The target was ribosomal-protein-alanine N-acetyltransferase from Halomonas.

Target sequence: MKIAELHNTDVGALLALEARAQSGASQALLTEALVDDAACVMGCWQAGELIGYALLARLPFDAELQAIGVLPERRGEGIGGELFGAVLAVAADWQSERILLEVRESNASARALYASAGFQQDGMRRDYYPAAEGAAGRESALLMSRSI

Starting minibinder sequence: MIVAEIVEDGIIVLIFRVRGNYDPYLYIYVLLELPGEPPTTRFFFVDIDDDDLDDDELRELAEEVYRAARAAL

Computed backbone of the complex, before any changes:
Amino acid sequence: MKIAELHNTDVGALLALEARAQSGASQALLTEALVDDAACVMGCWQAGELIGYALLARLPFDAELQAIGVLPERRGEGIGGELFGAVLAVAADWQSERILLEVRESNASARALYASAGFQQDGMRRDYYPAAEGAAGRESALLMSRSI
Amino acid sequence: MIVAEIVEDGIIVLIFRVRGNYDPYLYIYVLLELPGEPPTTRFFFVDIDDDDLDDDELRELAEEVYRAARAAL
């Protein structure tokens, strides 16, 4: 298992992975991140296959984890934790003060996971996410953060 | 990207627009560089429904944040 930064030549592998991982990241966000000097996409490779990724965006004083995705059949193997460790190292190299992320308000399991990893809720963006299937309106995003 | 900035009286306000998965959104930073004090940075999360503010609205938002920060000193 090897973790390395992805480049624009990896766009095909990255989009194919996200189609299966369904982390919520759009194709536009991922393709633009691969050519954005203020972004870093870390990929996890095994046996020549891209099996996970994480997208970190550079802000003036913080870093934002905008997406993390792992192949469904490879979840529970600690790949997400390895990717999170890698993006923490990138944020430290950027001298970021905090790492930020956003989760759907209804996603109790993700919120609990990040709380156990030391994240705290800082606020909320009202009606940021499209509504879940069959629901009316949009869903709020919770902003969480942790010191680097 | 920085979309509004005020630098005045040892107070720096930055409004930074971020590309998200859906709509863009804003972060606001307030930096204080006061005489005789170590520099400090305050982070403000802006909970607004609307990230399509025009340039005048962004400038007014930065001015409102600046005035609040100055009043808090």

All structures and binding effects here are model predictions, and experiments might show something different.

The first mutant, Tyr22Gly+Phe45Asn, was predicted to interact more weakly with the target than the starting sequence did. The binder's Tyr22, in a loop, had rested against the target's Tyr128, Tyr129 and Pro130, while Phe45, on strand 4, had covered the target's Gly123, Met124, Arg125 and Leu143. The mutant could not be placed reliably, so its contacts were unknown, though losing two aromatic rings plausibly cost buried surface. The start remained the parent sequence, the one on which the next mutant was built.

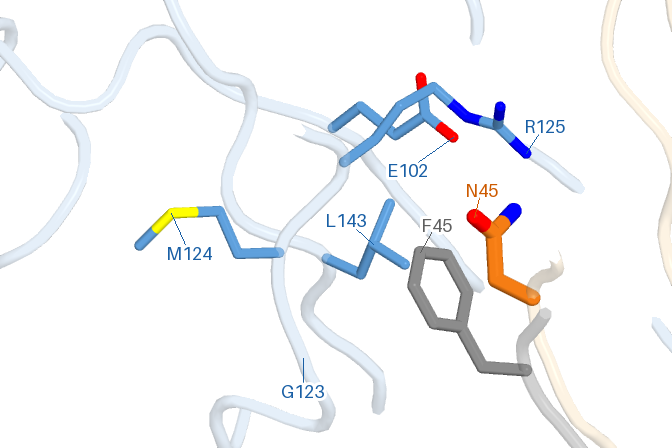
Phe45Asn, with the old side chain in gray, the new one in orange, and the target's Gly123, Met124, Arg125 and Leu143 in blue. Dashes in these pictures mark polar contacts in a single prediction; the text goes by what most predictions agree on, which may be fewer bonds.

With Asp47Asn, modelled binding was essentially unaffected. This binder loop residue kept its hydrogen bond to the backbone of the target's Arg126 but, now neutral, lost the salt bridge to its side chain. The charge pair apparently added little, and the mutation was not kept.

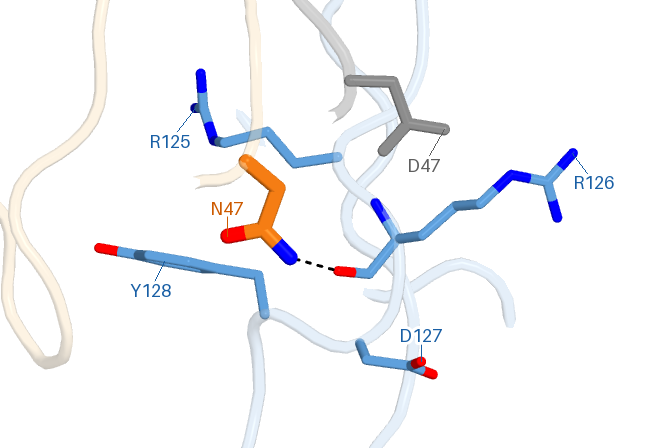
Asp47Asn near the target's Arg125, Arg126 and Asp127, with the old binder overlaid on the new pose.

In the computed complex, Tyr29Phe+Phe45Tyr bound less favorably than the parent sequence. Tyr29, on binder strand 3, had lain against the target's Pro60, Phe61 and Asp62 and hydrogen-bonded to Asp62. Phenylalanine lacks the hydroxyl for such a bond, which may have mattered, but with two mutations and no trustworthy pose the cause stayed open.

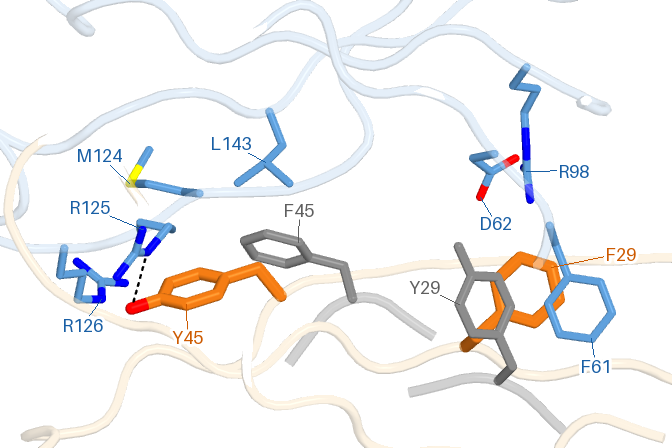
Tyr29Phe+Phe45Tyr with the target's Phe61, Asp62, Met124, Arg125 and Leu143.

Next came Asp49Ala, and predicted binding held. Neither side chain at this binder loop position made lasting contact with the target. Elsewhere, the binder's Tyr27 eased away from the target's Glu64, and its Phe43 from the target's Leu143, at no evident cost. The parent sequence stayed as it was.

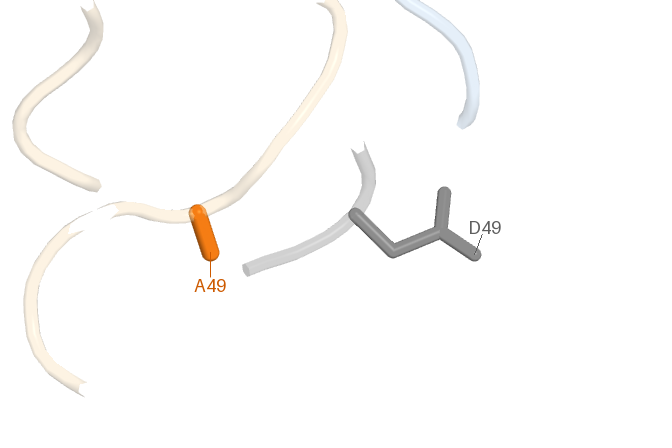
Asp49Ala, with the old binder overlaid on the new pose and no target residue near enough to draw.

The computed effect of Phe45Tyr+Tyr66Phe on binding was neutral. The binder's Tyr45 still met the target's Gly123, Met124 and Leu143, and traded contact with Arg125 for a hydrogen bond to the Met124 backbone. Position 66, in the binder's helix, had no stable contact before or after. The pair was not kept, but tolerance of Tyr45 here suggested that Tyr29Phe had been the costly half of the earlier pair.

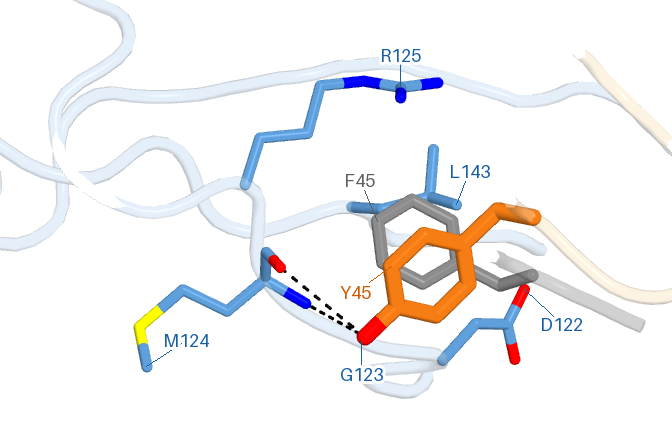
Phe45Tyr beside the target's Gly123, Met124, Arg125 and Leu143.

Relative to the parent sequence, Leu31Arg+Phe45Asn made the predicted interaction far stronger. Leu31, on binder strand 3, had only grazed the target's Phe61. Arginine lay against that ring and formed a salt bridge with the target's Glu97, a double role suited to its long hydrocarbon stem and charged tip. Asn45 covered less of the target than phenylalanine had, but still touched Leu143 and hydrogen-bonded to the Met124 backbone.

The binder also gained contact from Leu14 to the target's Pro60, a hydrogen bond from Tyr27 to the target's Arg125, and a backbone hydrogen bond from Thr41 to the target's Arg98. Neither mutation was tested alone, so the credit belonged to the pair. Both entered the new parent sequence.

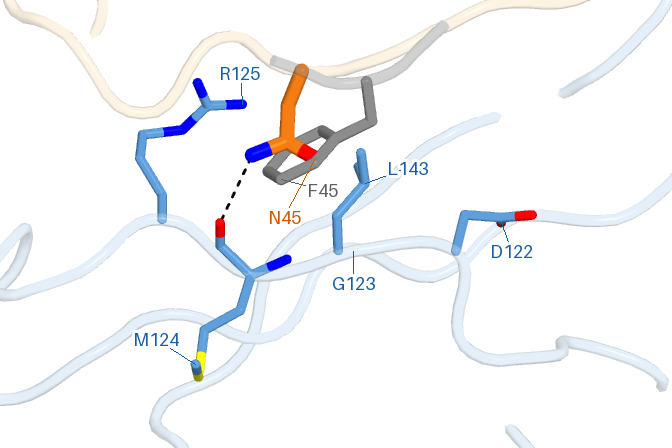
Phe45Asn beside the target's Asp122, Gly123, Met124, Arg125 and Leu143.

With Phe16Tyr+Asp47Gly, modelled binding was worse. Tyr16, on binder strand 2, kept the contacts with the target's Leu59 and Pro60 and added a hydrogen bond to the Arg58 backbone. Gly47, however, let go of the target's Arg126 entirely. The recently gained hydrogen bonds from the binder's Tyr27 and Thr41 also vanished, as did the contact between Asn45 and the target's Leu143. Glycine may have loosened the loop, though Tyr16 could have contributed, and both were dropped.

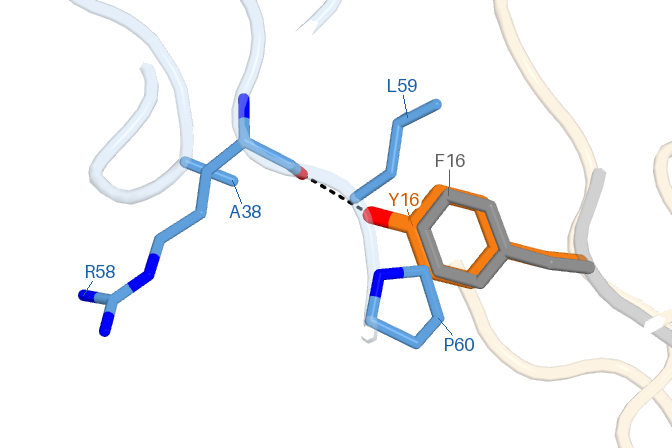
Phe16Tyr next to the target's Arg58, Leu59 and Pro60.

In the computed complex, Arg19Tyr+Tyr27Val bound less favorably than the parent sequence. Binder loop position 19 kept its backbone hydrogen bond to the target's Gln66 but lost contact with the target's Leu29 and the salt bridge with Glu32. On strand 3, Tyr27 had nestled among the target's Leu59, Glu64, Leu100 and Leu143, hydrogen-bonding to Glu64 and Arg125. Valine merely brushed Arg125 and was probably too short to fill that space. New contacts from the binder's Val18 and Tyr25 did not make up the difference.

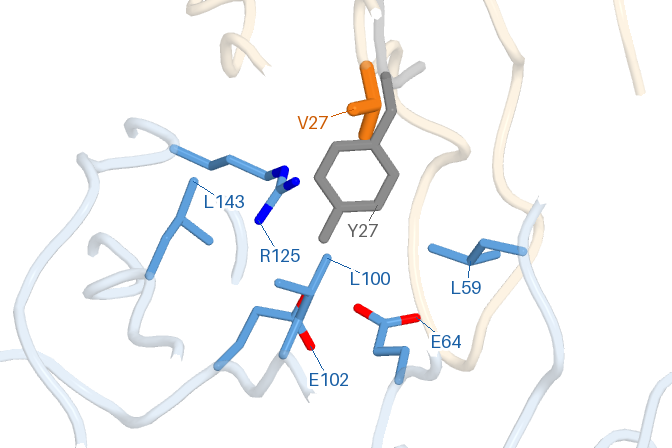
Tyr27Val among the target's Leu59, Glu64, Leu100, Arg125 and Leu143.

Next came Asn21Ile+Tyr27Arg, and predicted binding worsened. The binder's loop residue Asn21 had hydrogen-bonded to the backbone of the target's Gly24 and Ser26, and through its own backbone to Tyr128. Isoleucine replaced those bonds with nonpolar contact to the target's Gly24, Ala25 and Leu29. Arg27 formed salt bridges with the target's Asp62 and Glu64 but left Leu100 and Leu143, and the binder's nearby Tyr25 lost packing too. Both mutants lacking Tyr27 thus hinted that its ring mattered, although each carried a second mutation.

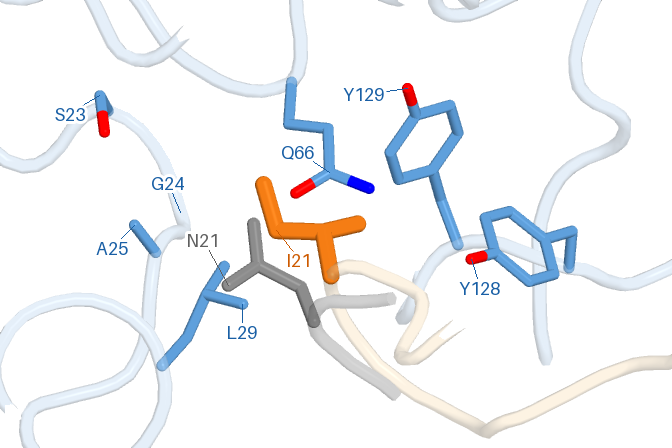
Asn21Ile near the target's Gly24, Ala25, Leu29 and Tyr128.

The computed effect of Tyr22Arg on binding was unfavorable. The binder gave up the ring that had rested on the target's Tyr128, Tyr129 and Pro130, and put a positive charge near the target's Arg138. Lost packing and repulsion were both likely causes, and the missing ring would also fit the earlier mutant containing Tyr22Gly. Tyr22 stayed.

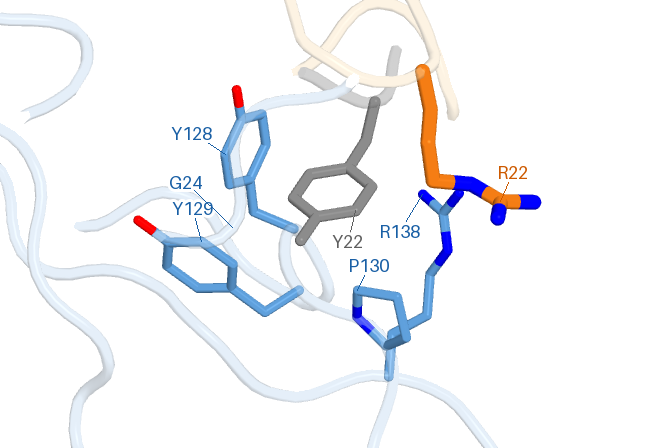
Tyr22Arg with the target's Tyr128, Tyr129, Pro130 and Arg138.

Compared with the parent sequence, Phe43Arg strengthened the predicted interaction. Phe43, on binder strand 4, had sat in a partly polar patch formed by the target's Arg98, Leu100, Asp122, Leu143 and Ser145. Arginine kept contact with Leu100 and made salt bridges to the target's Asp62 and Asp122. Pairing with those acids seemingly outweighed both the like charge of Arg98 and the loss of the backbone hydrogen bond that the binder's Thr41 had made to it. Phe43Arg joined the parent sequence.

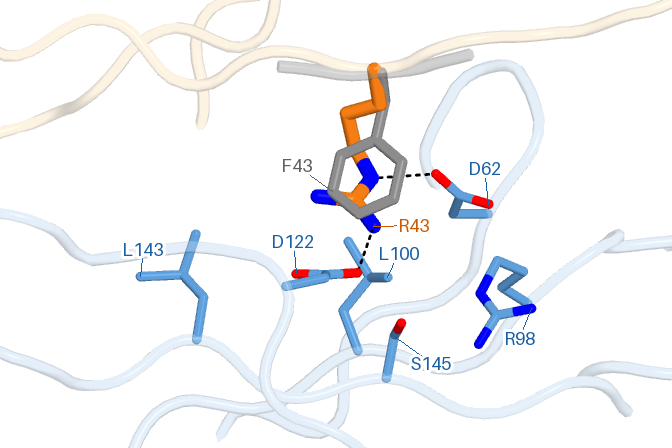
Phe43Arg among the target's Asp62, Arg98, Leu100 and Asp122.

With Asn21Glu+Asp47Trp, modelled binding was far worse. The binder's Glu21 hydrogen-bonded to the target's Ser26 but no longer to Gly24. Trp47 leaned on the target's Arg125 and Tyr128, abandoning the polar links to Arg126. The binder's Arg19 also lost its packing against the target's Leu29 and Glu32 and its bond to Gln66. The larger side chains may have displaced their loops, but their shares of the damage could not be separated.

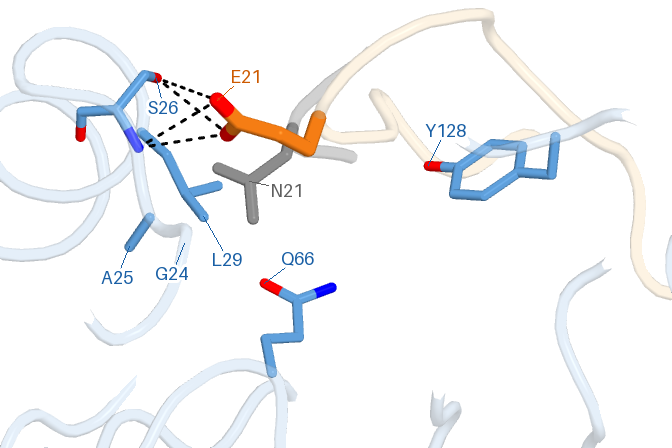
Asn21Glu near the target's Gly24, Ala25, Ser26 and Tyr128.

In the computed complex, Asp23Gly bound about as favorably as the parent sequence. The binder loop lost its salt bridge with the target's Arg138, and glycine only skimmed Tyr128. Charge pairs often gain little over being surrounded by water, which may explain the result. The mutation was not carried forward.

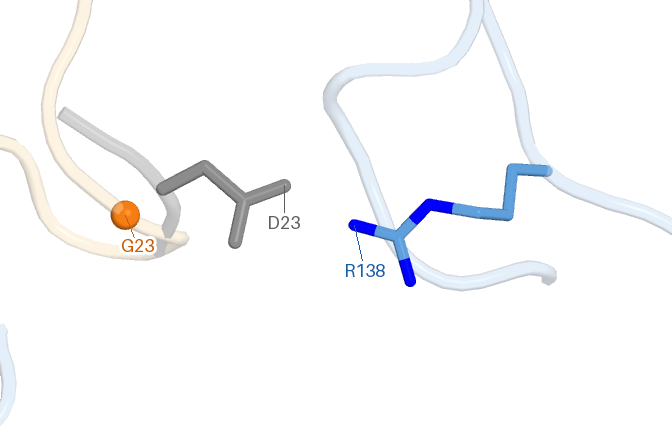
Asp23Gly and the target's Arg138.

Then came Arg19Asn, and predicted binding held. The binder lost its salt bridge to the target's Glu32 and its backbone bond to Gln66, keeping only a faint touch on the target's Leu29. Arg19 stayed in the parent sequence, but its apparent dispensability pointed to Tyr27Val as the likelier problem in Arg19Tyr+Tyr27Val.

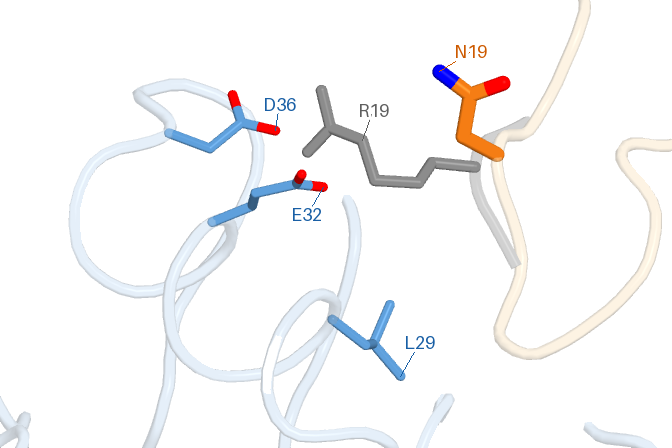
Arg19Asn beside the target's Leu29, Glu32 and Asp36.

Tried again on the updated parent sequence, Asp47Asn had no appreciable effect on computed binding. This time asparagine hardly reached the target's Arg126, losing both the salt bridge and the hydrogen bond, while the binder's Asp23 gained a backbone bond to the target's Tyr128. Neither link to Arg126 seemed essential, so their loss alone was unlikely to explain the mutants containing Gly47 or Trp47. Asp47 was retained.

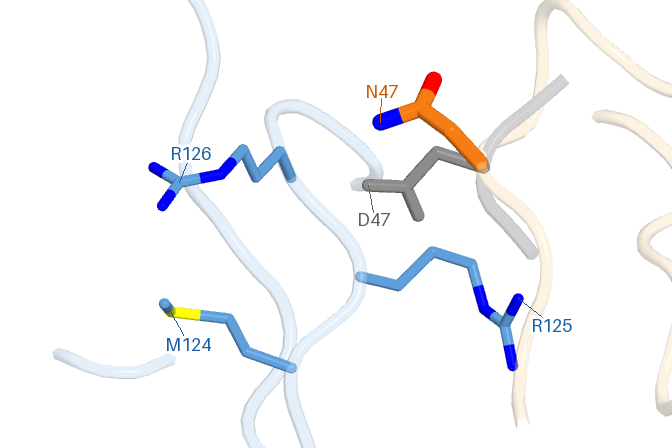
Asp47Asn near the target's Met124, Arg125 and Arg126.

Relative to the parent sequence, Phe16Leu made the predicted interaction neither stronger nor weaker. Leucine covered the target's Leu59 and Pro60 as phenylalanine had, although the binder's Tyr29 slipped off Pro60. This patch appeared to accept a nonpolar partner with or without a ring. The mutation was not adopted.

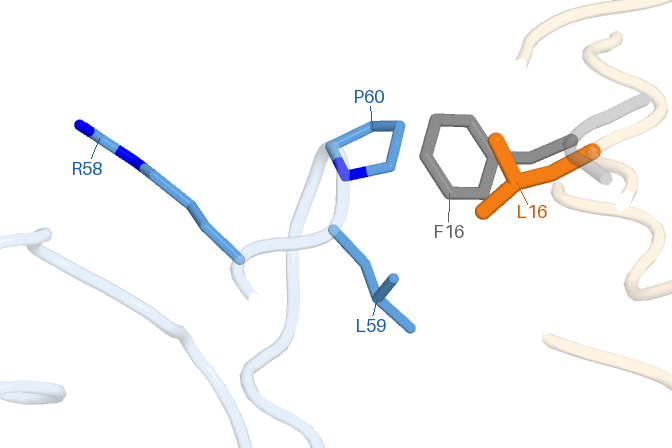
Phe16Leu next to the target's Arg58, Leu59 and Pro60.

With Tyr25Gly+Thr41Leu, modelled binding was far worse. Tyr25, on binder strand 3, had fitted against the target's Glu64, Arg125 and Tyr128 and hydrogen-bonded to Glu64. Thr41, on strand 4, had touched the target's Phe61 and hydrogen-bonded to Glu97. No dependable pose emerged for the mutant. Glycine removes the ring and tends to destabilize strands, while leucine has no hydroxyl to offer, so either mutation could have been responsible.

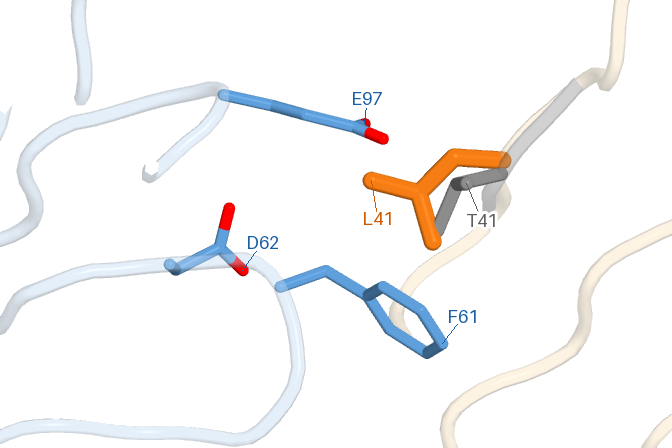
Thr41Leu near the target's Phe61, Asp62 and Glu97, with the mutant overlaid on the pose of the parent sequence.

The best design overall carried Leu31Arg+Phe43Arg+Phe45Asn. It was predicted to bind far better than the start, and its interface was modelled with confidence.

Final sequence: MIVAEIVEDGIIVLIFRVRGNYDPYLYIYVRLELPGEPPTTRRFNVDIDDDDLDDDELRELAEEVYRAARAAL

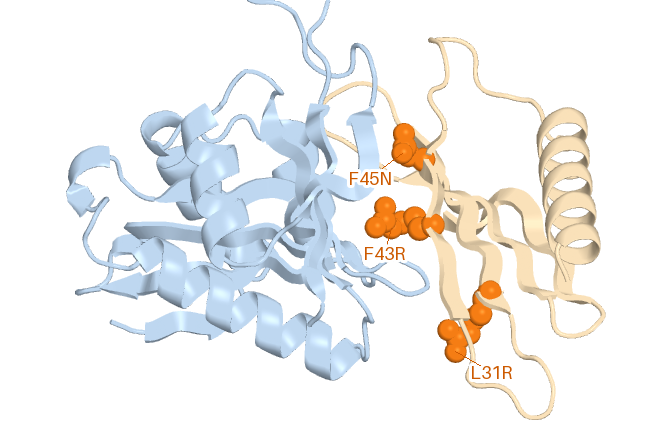
The final complex, with the target in pale blue, the binder in pale orange, and the side chains from Leu31Arg+Phe43Arg+Phe45Asn as orange spheres.

Against this target, the predictions favored arginines that reach acidic residues while lying along nonpolar ones. The binder's Arg43 did this with the target's Asp62, Asp122 and Leu100, and helped as a single mutation. Arg31 did it with the target's Glu97 and Phe61, and helped in combination with a small polar Asn45 bonded to the target's Met124 backbone.

The predictions also favored keeping the binder's tyrosines: Tyr22 against the target's Tyr128 to Pro130 loop, Tyr25 and Tyr27 around its Glu64, and Tyr29 at its Asp62. Small hydrogen-bonding side chains seemed to suit binder positions 21 and 41, although of all these residues only Tyr22 was tested alone. Position 16 accepted either phenylalanine or leucine, and the loop charges at 19, 23 and 47 were individually dispensable. The changes to avoid were arginine at 22, close to the target's Arg138, and, on the less certain evidence of paired mutations, replacing the strand 3 tyrosines, putting isoleucine or glutamate at 21, or putting glycine or tryptophan at 47.